Researcher: This site on profilin from parrots (Psittacidae) mixes aromatic and other nonpolar side chains with polar and charged ones, mostly on helices. A binder has to cover the greasy parts without stranding polar groups away from water. Ours is a nanobody.

The target sequence is: MDYWKQYINSILVDRIVEDVAIVGLSDNKCVWAAKPGGLLAAISPQEVGLITGQDRKMFLLTGITIAGKKCSVIRDNLLVDEDNVMDVRSKGNDSRSICIGKTPRALIFLMGKKGVHGGALNQKVHDMIVGMKV

The starting nanobody is: EVQLVESGGGLVQAGGSLRLSCAASGFTVSRYTMYWYRQAPGKQRVVVASISISGNIAYSNSVKGRFTISRDNAKNTVYLQMNSLKPEDTAVYYCARPNFRLRYVEWHWGQGTQVTVSS

This is the structural model for those sequences.
């Protein structure tokens, strides 16, 4: 069953991408596919539940956690139907842009390589969301 | 019905060029991320290039600077211009589009076109 493997590899070939995970929203909110050995493979159902929660104001004050990594929220339109994207930045010495996209059934997490601006990731996630809905 | 038909392969000497075409029917290429993959004898299919819905392009490191993916929306066709070909580029080249299902990805593939690069 390599159907997701081919897709993940196609995302990782992009020179701006460091890591990727696709997480299901139904049932147990588990990771459907991810870069093997990447940080995003460790995203927990608890983190997904919080990220998709209705109380959005707390994120702007305290940030979020992705696979145990603390992140500050740059912009949150994840639950806004016209956008469905949330931009964050991981904290620490090796800070990275992370973009989260939502489809009806899944979340897309995309992490940029060092120095990659969040805007480039945002555009790629928007393309991925549209592709997954068609 | 979704169909992808590749053409333009052949035998070429190292350093030469070929232009592959992927004629699509049953869907509009500009509404999907379109891919070129290749499969060398005894190897797995690997991604070579992609062009996104918004026109963003990605290449594998092995072909960057030598290959150019493009599309012609009026002809519903995707192209791969291959320059400075090397024997290592010998493979069957496939045009591809993902088709997302509930919990998995079903790939639409063409029949492939053979590219052989002689030294």
């Amino acid at each position: 069953m390599d159907y997701w493997k081919q897709y993940i590899n196609s995302i990782l070939v992009d020179r701006i991408v460091e890591d990727v995970a696709i997480v299901g929203l139904s049932d147990n909110k588990c990771v459907w596919a991810a870069k093997p050995g990447g940080l995003l493979a460790a995203i927990s159902p608890q983190e997904v539940g919080l990220i998709t929660g209705q109380d959005r104001k707390m994120f702007l004050l305290t940030g979020i956690t992705i696979a145990g990594k603390k992140c500050s929220v740059i912009r949150d339109n994840l639950l806004v139907d016209e956008d469905n994207v949330m931009d964050v930045r991981s904290k620490g010495n090796d800070s990275r842009s992370i973009c989260i996209g939502k489809t009806p059934r899944a979340l897309i997490f995309l992490m940029g390589k060092k120095g990659v601006h969040g805007g480039a990731l945002n555009q790629k996630v928007h393309d991925m969301i549209v592709g997954m809905k068609v | 019905e979704v169909q992808l038909v590749e053409s333009g392969g052949g035998l070429v000497q190292a350093g030469g060029s070929l232009r592959l075409s992927c004629a699509a029917s049953g869907f509009t290429v500009s509404r999907y991320t379109m891919y070129w993959y290749r499969q060398a004898p005894g190897k797995q299919r690997v991604v070579v290039a992609s062009i996104s819905i918004s026109g963003n392009i990605a290449y594998s490191n092995s072909v960057k600077g030598r290959f150019t993916i493009s599309r012609d929306n009026a002809k519903n066709t995707v192209y791969l211009q291959m320059n400075s070909l090397k024997p290592e580029d010998t493979a069957v080249y496939y045009c591809a589009r993902p088709n997302f299902r509930l919990r998995y990805v079903e790939w639409h593939w063409g029949q492939g076109t053979q590219v052989t690069v002689s030294s």

Modeller: Every structure and every effect on binding here is computed by a prediction model, not measured. Numbering runs sequentially along each chain, with no antibody scheme. Each step is compared with the parent, the best design so far.

Researcher: What does V105→Y do in the nanobody's CDR3?

Modeller: Predicted binding is much weaker. Valine rests against the target's Y3 and W4, whereas the tyrosine variant has no reliable placement. A large ring may not fit beside those two aromatics.

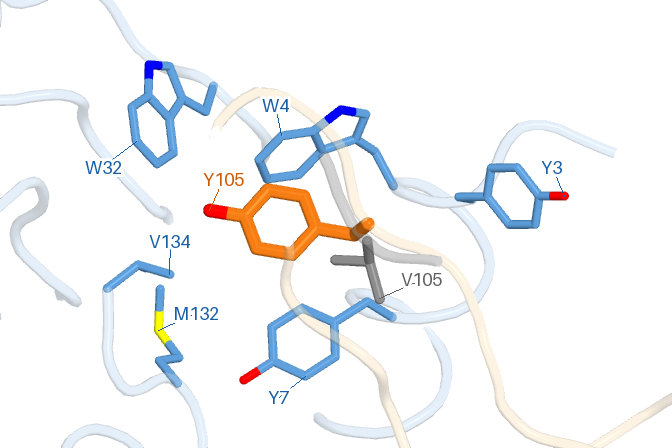
V105→Y near target Y3 and W4, with the old side chain gray, the new one orange and target residues blue. Here and below, any dashes link polar atoms that lie close in one sampled model; only those that persist from model to model count as bonds in the text.

Researcher: And S52→K + R103→L, in CDR2 and CDR3?

Modeller: The pair ranks far worse. In the parent, S52 hydrogen-bonds to target D127, while R103 lies against target W32 and bonds to target W4 through its backbone. The variant's binding mode is uncertain, and this step cannot separate the two mutations.

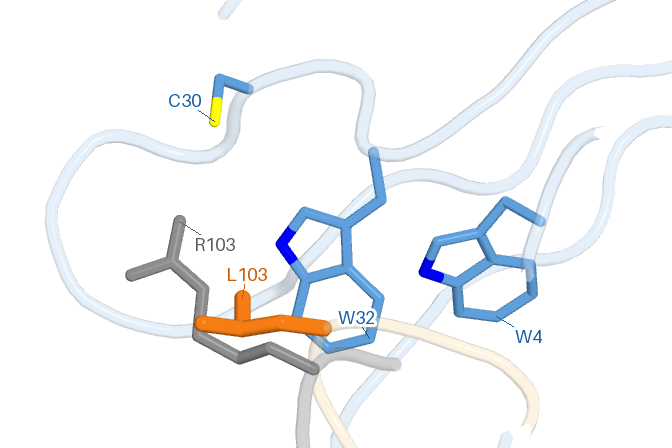
R103→L near target W4, C30 and W32, with the variant laid onto the parent's pose.

Researcher: How about A58→W in CDR2?

Modeller: It is predicted to be strongly deleterious. Alanine's methyl group sits against target D14, and with tryptophan no convincing complex forms. The likely problem is too much bulk at a close approach.

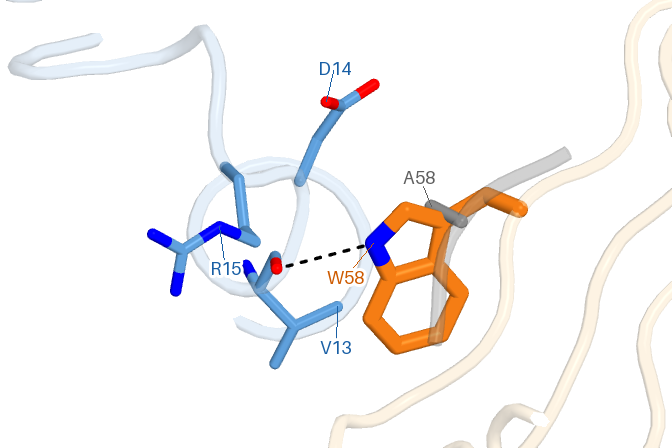
A58→W beside target V13, D14 and R15.

Researcher: What comes of Y32→V + S54→Y, in CDR1 and CDR2?

Modeller: The ranking is about the same, so the parent stays. Position 32 loses its contact with target V134. Position 54 trades a hydrogen bond to target D127 for packing against D127 and V130. The gains and losses may offset each other, or all be small.

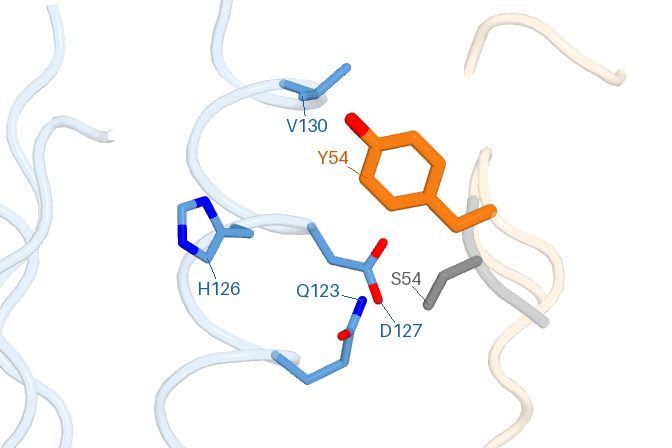
S54→Y with target Q123, H126, D127 and V130.

Researcher: And R103→I in CDR3?

Modeller: It is predicted to be neutral and is not kept. Isoleucine preserves both the backbone hydrogen bond to target W4 and the packing against target W32. Neither interaction seems to need arginine's charge.

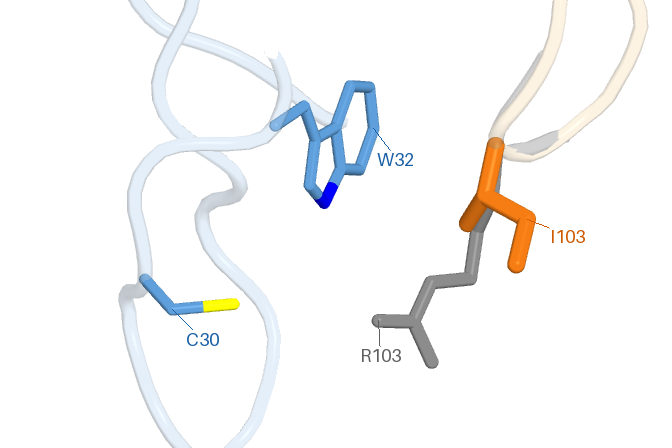
R103→I beside target C30 and W32.

Researcher: What about V105→F + W107→S, both in CDR3?

Modeller: Predicted binding is far weaker, with no dependable pose. The parent's W107 touches target Y3, Q6 and Y7 and hydrogen-bonds to the backbone of Y3. Serine cannot cover that surface, and phenylalanine puts a ring at 105 as tyrosine did. Either could be responsible.

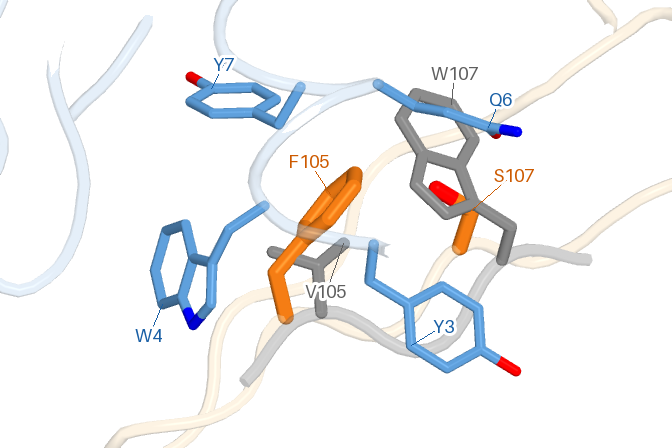
V105→F + W107→S with target Y3, W4, Q6 and Y7.

Researcher: How does A58→F + R103→I fare?

Modeller: It ranks much worse, and the nanobody cannot be placed with confidence. Since R103→I alone is neutral, suspicion falls on phenylalanine, which may crowd target D14 where alanine fits.

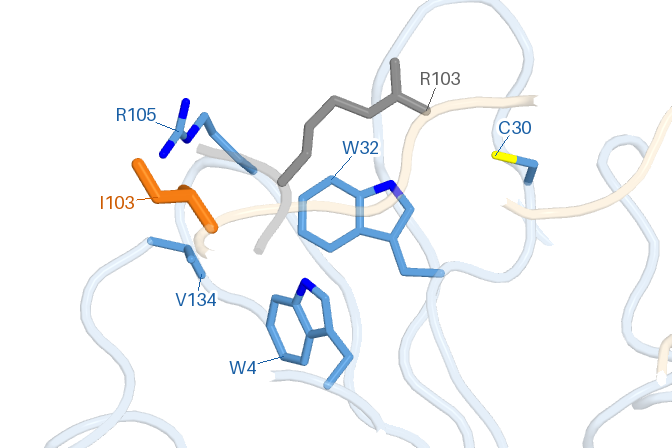
R103→I among target W4, C30, W32 and R105.

Researcher: Take Y59→T + W107→R, in CDR2 and CDR3.

Modeller: Together they are predicted to be highly deleterious, leaving the pose unresolved. Y59 only grazes target V13, while W107 spreads across target Y3, Q6 and Y7. Exchanging that flat ring for a flexible, charged chain is the likelier cause, though it is not isolated.

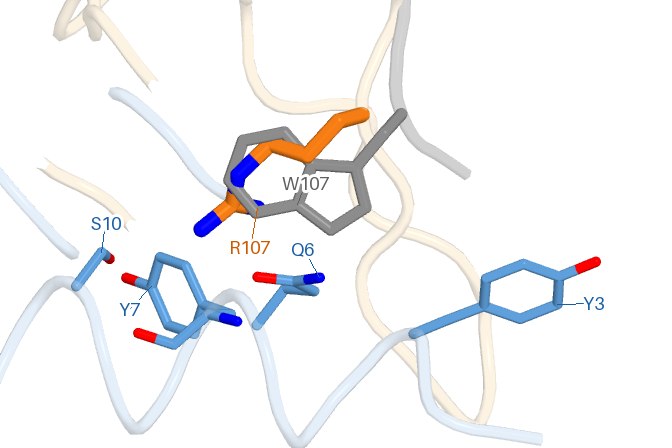
W107→R near target Y3, Q6, Y7 and S10, with the variant overlaid on the parent's pose.

Researcher: What does F100→I do in CDR3?

Modeller: Predicted binding is weaker. Phenylalanine nestles among target W4, Y7, G131 and M132, and isoleucine keeps all but G131. New contacts appear elsewhere, from binder S54, P98 and L102 to target Q123, Y7 and W32 respectively, but they do not compensate. The ring's shape and reach seem to matter beyond its greasiness.

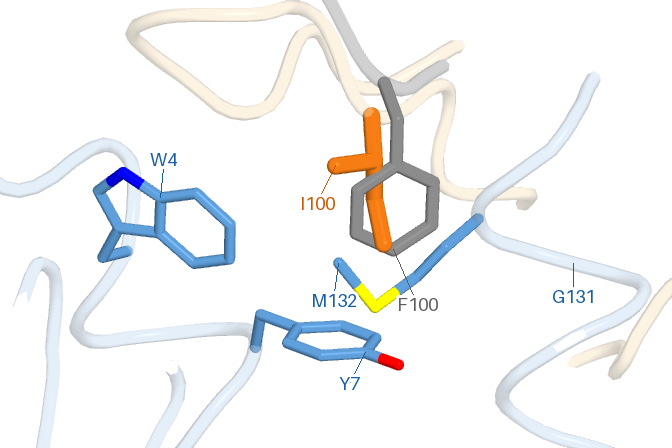
F100→I among target W4, Y7, G131 and M132.

Researcher: And N56→K in CDR2, combined as N56→K + F100→Y?

Modeller: That ranks far worse and yields no trustworthy complex. N56 only brushes target Q123 and D127. Tyrosine adds a hydroxyl in the largely nonpolar surroundings of F100, which could be costly, but the lysine may contribute too.

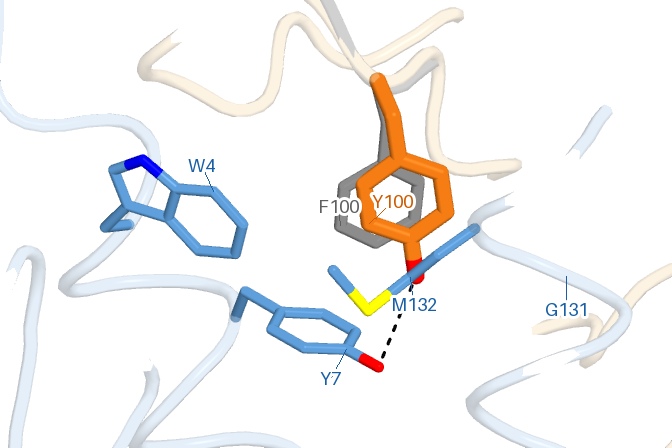
F100→Y with target W4, Y7, G131 and M132.

Researcher: What about Y32→F + I53→S, in CDR1 and CDR2?

Modeller: Predicted binding is stronger, and this becomes the parent. Binder Y32 touches target V134, but F32 has no steady partner. Where I53 packs against target V130, serine only skims V130 and D127. These reduced contacts do not explain the gain, and neither mutation can take the credit alone.

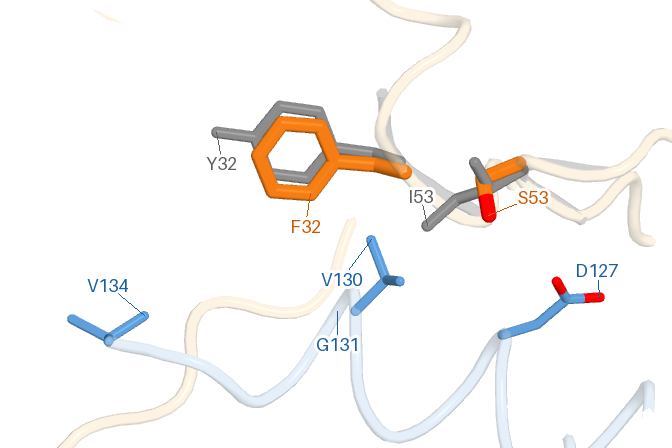
Y32→F + I53→S near target D127, V130, G131 and V134.

Researcher: On that parent, what does P98→G + F100→Y do in CDR3?

Modeller: It is predicted to be strongly deleterious, with no settled pose. P98 lightly touches target Y7, and glycine could loosen a loop that proline restrains. The added hydroxyl at 100 is also a suspect again.

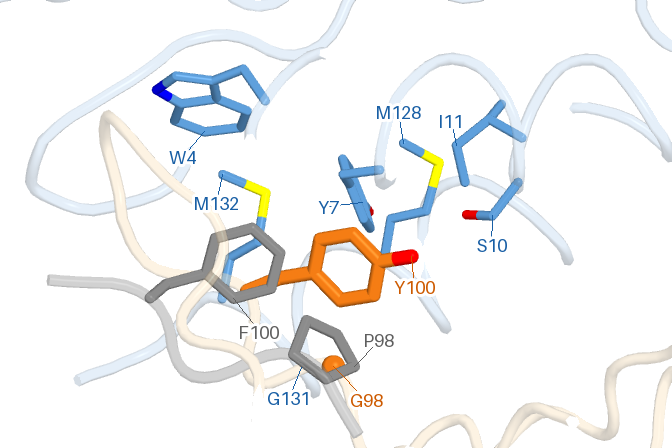
P98→G + F100→Y near target W4, Y7, G131 and M132, with the variant laid onto the parent's pose.

Researcher: And F100→Y + Y104→W, in the same loop?

Modeller: The variant ranks far worse. The parent's Y104 lies against target D2, but the new complex is too uncertain to read. Tyrosine at 100 is now common to three poor variants, which implicates it even though it never appears alone.

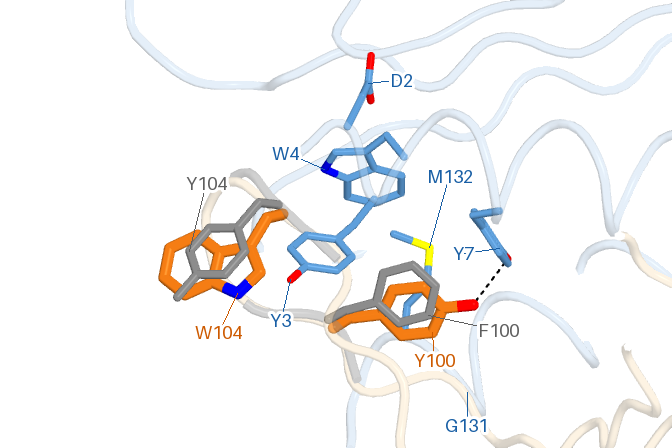
F100→Y + Y104→W with target D2, Y3, W4, Y7, G131 and M132.

Researcher: What happens with S52→R in CDR2?

Modeller: Predicted binding is much weaker, and no clear pose emerges. Serine packs against target D127 and hydrogen-bonds to it. Arginine offers a complementary charge, but probably lacks the room to use it. That would also fit the earlier pair containing lysine here.

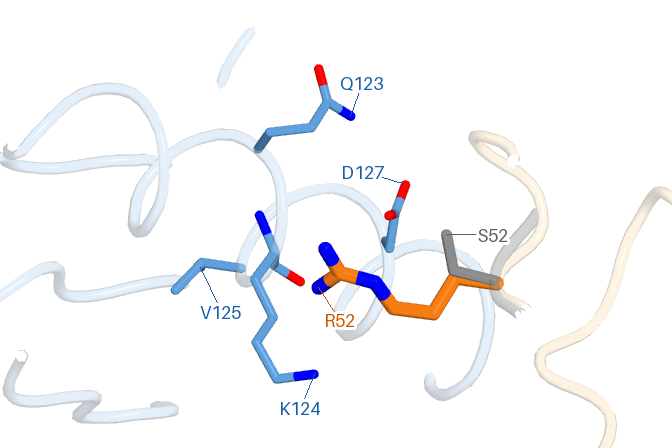
S52→R near target Q123, K124 and D127, with the variant overlaid on the parent's pose.

Researcher: How about Y104→E in CDR3?

Modeller: Predicted binding is essentially unchanged, so the parent stays. Tyrosine's contact with target D2 goes, glutamate only just reaches target W4, and binder V105 picks up contact with target Y3. The ring at 104 appears dispensable.

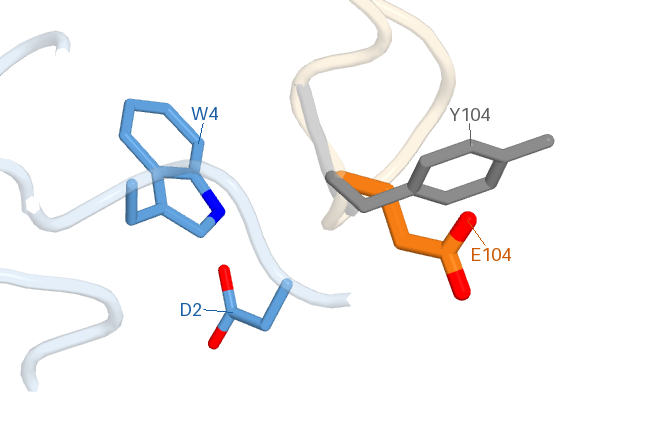
Y104→E beside target D2 and W4.

Researcher: And Y35→I + Y104→R, in CDR1 and CDR3?

Modeller: This pair ranks better and is carried forward. Isoleucine keeps the packing against target S10 but gives up tyrosine's hydrogen bond to it. Arginine leaves target D2 and merely brushes W4, so there is no salt bridge to credit. Binder V47 and V105 gain packing against target N9 and Y3 respectively, while hydrogen bonds disappear between binder N56 and target D127 and between the backbones of V105 and Y3. A snugger fit may outweigh those bonds, but neither mutation is isolated.

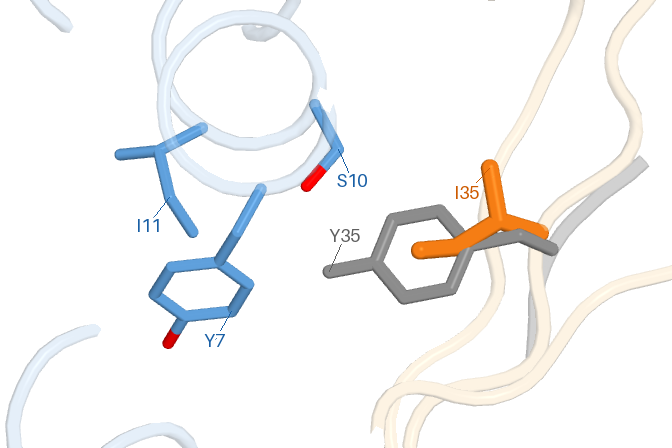
Y35→I beside target Y7, S10 and I11.

Researcher: What does R31→Y + A58→K do, in CDR1 and CDR2?

Modeller: It is predicted to be severely deleterious, with no reliable placement. R31 makes only glancing contact with target V130 and V134. Lysine might seem suited to target D14, yet every larger residue tried at 58 comes with a steep drop. Crowding is plausible, although the change at 31 cannot be cleared.

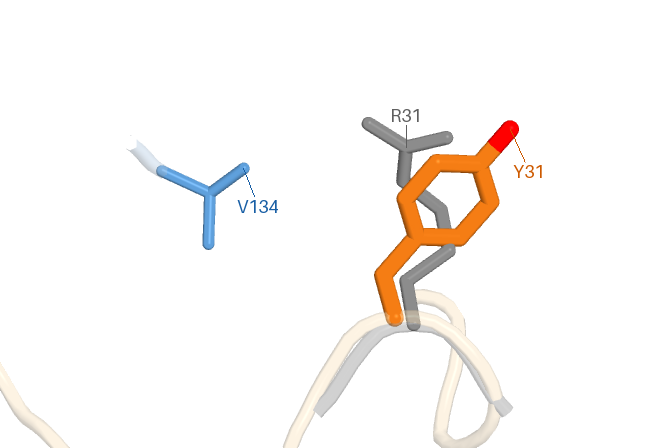
R31→Y near target V134, with the variant laid onto the parent's pose.

Researcher: And R103→P in CDR3?

Modeller: Predicted binding is stronger, and proline is kept. The contact with target W32 persists, as does the backbone hydrogen bond to target W4, which proline can accept through its carbonyl. Next door, binder L102 gains packing against target W4 and W32 and a backbone hydrogen bond to target R105. Since isoleucine is neutral on an earlier parent, the benefit may come from proline shaping the loop more than from removing the charge.

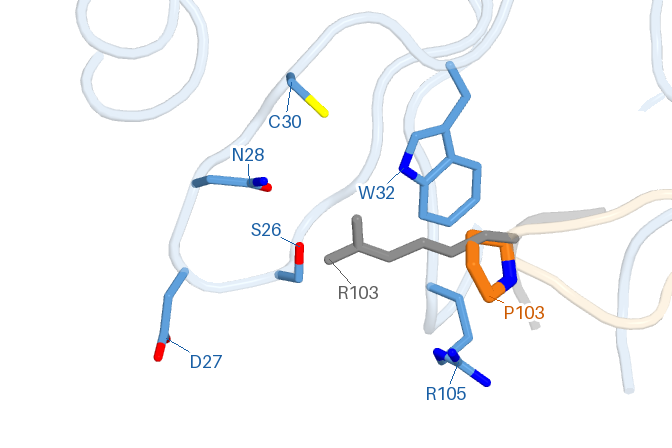
R103→P near target C30, W32 and R105.

Researcher: Which design ranks highest overall?

Modeller: The one carrying Y32→F + Y35→I + I53→S + R103→P + Y104→R. It ranks far better than the start, and its interface is predicted with confidence.

Its sequence is: EVQLVESGGGLVQAGGSLRLSCAASGFTVSRFTMIWYRQAPGKQRVVVASISSSGNIAYSNSVKGRFTISRDNAKNTVYLQMNSLKPEDTAVYYCARPNFRLPRVEWHWGQGTQVTVSS

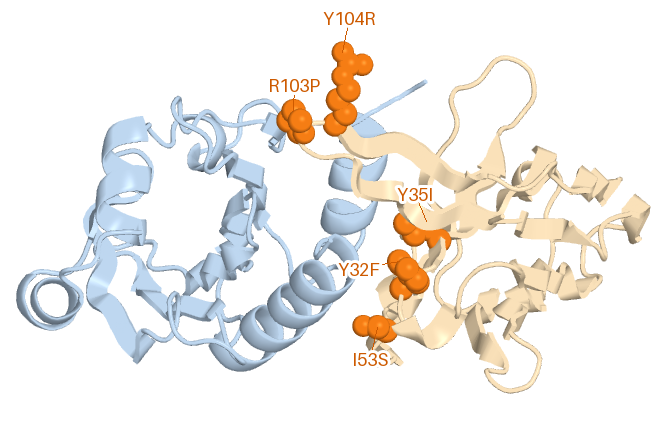
The whole final complex, with the target pale blue, the binder pale orange and side chains that differ from the start as orange spheres.

Researcher: So what does this target want from a binder?

Modeller: The predictions favor a nonpolar CDR3 fitted around the target's aromatics. That means phenylalanine at 100 among target W4, Y7, G131 and M132, compact valine at 105 against target Y3 and W4, and tryptophan at 107 across target Q6 and Y7. Leucine at 102 and proline at 103 cover target W32 and add backbone hydrogen bonds.

In CDR2 they favor small residues: serine at 52, which joins S54 in bonding to target D127, and alanine at 58 against target V13 and D14. Binder I35, Y37 and V47 line the target helix from Q6 to V13, though the last two are never varied. Binder positions 32, 54 and 104 look more tolerant.

They argue against bulk at 52, 58 and 105, even where a charge looks complementary. They also disfavor isoleucine at 100 and, on evidence from paired mutations only, tyrosine at 100 or loss of the ring at 107. At this site, predicted binding seems to depend more on fit and loop shape than on added charge or size.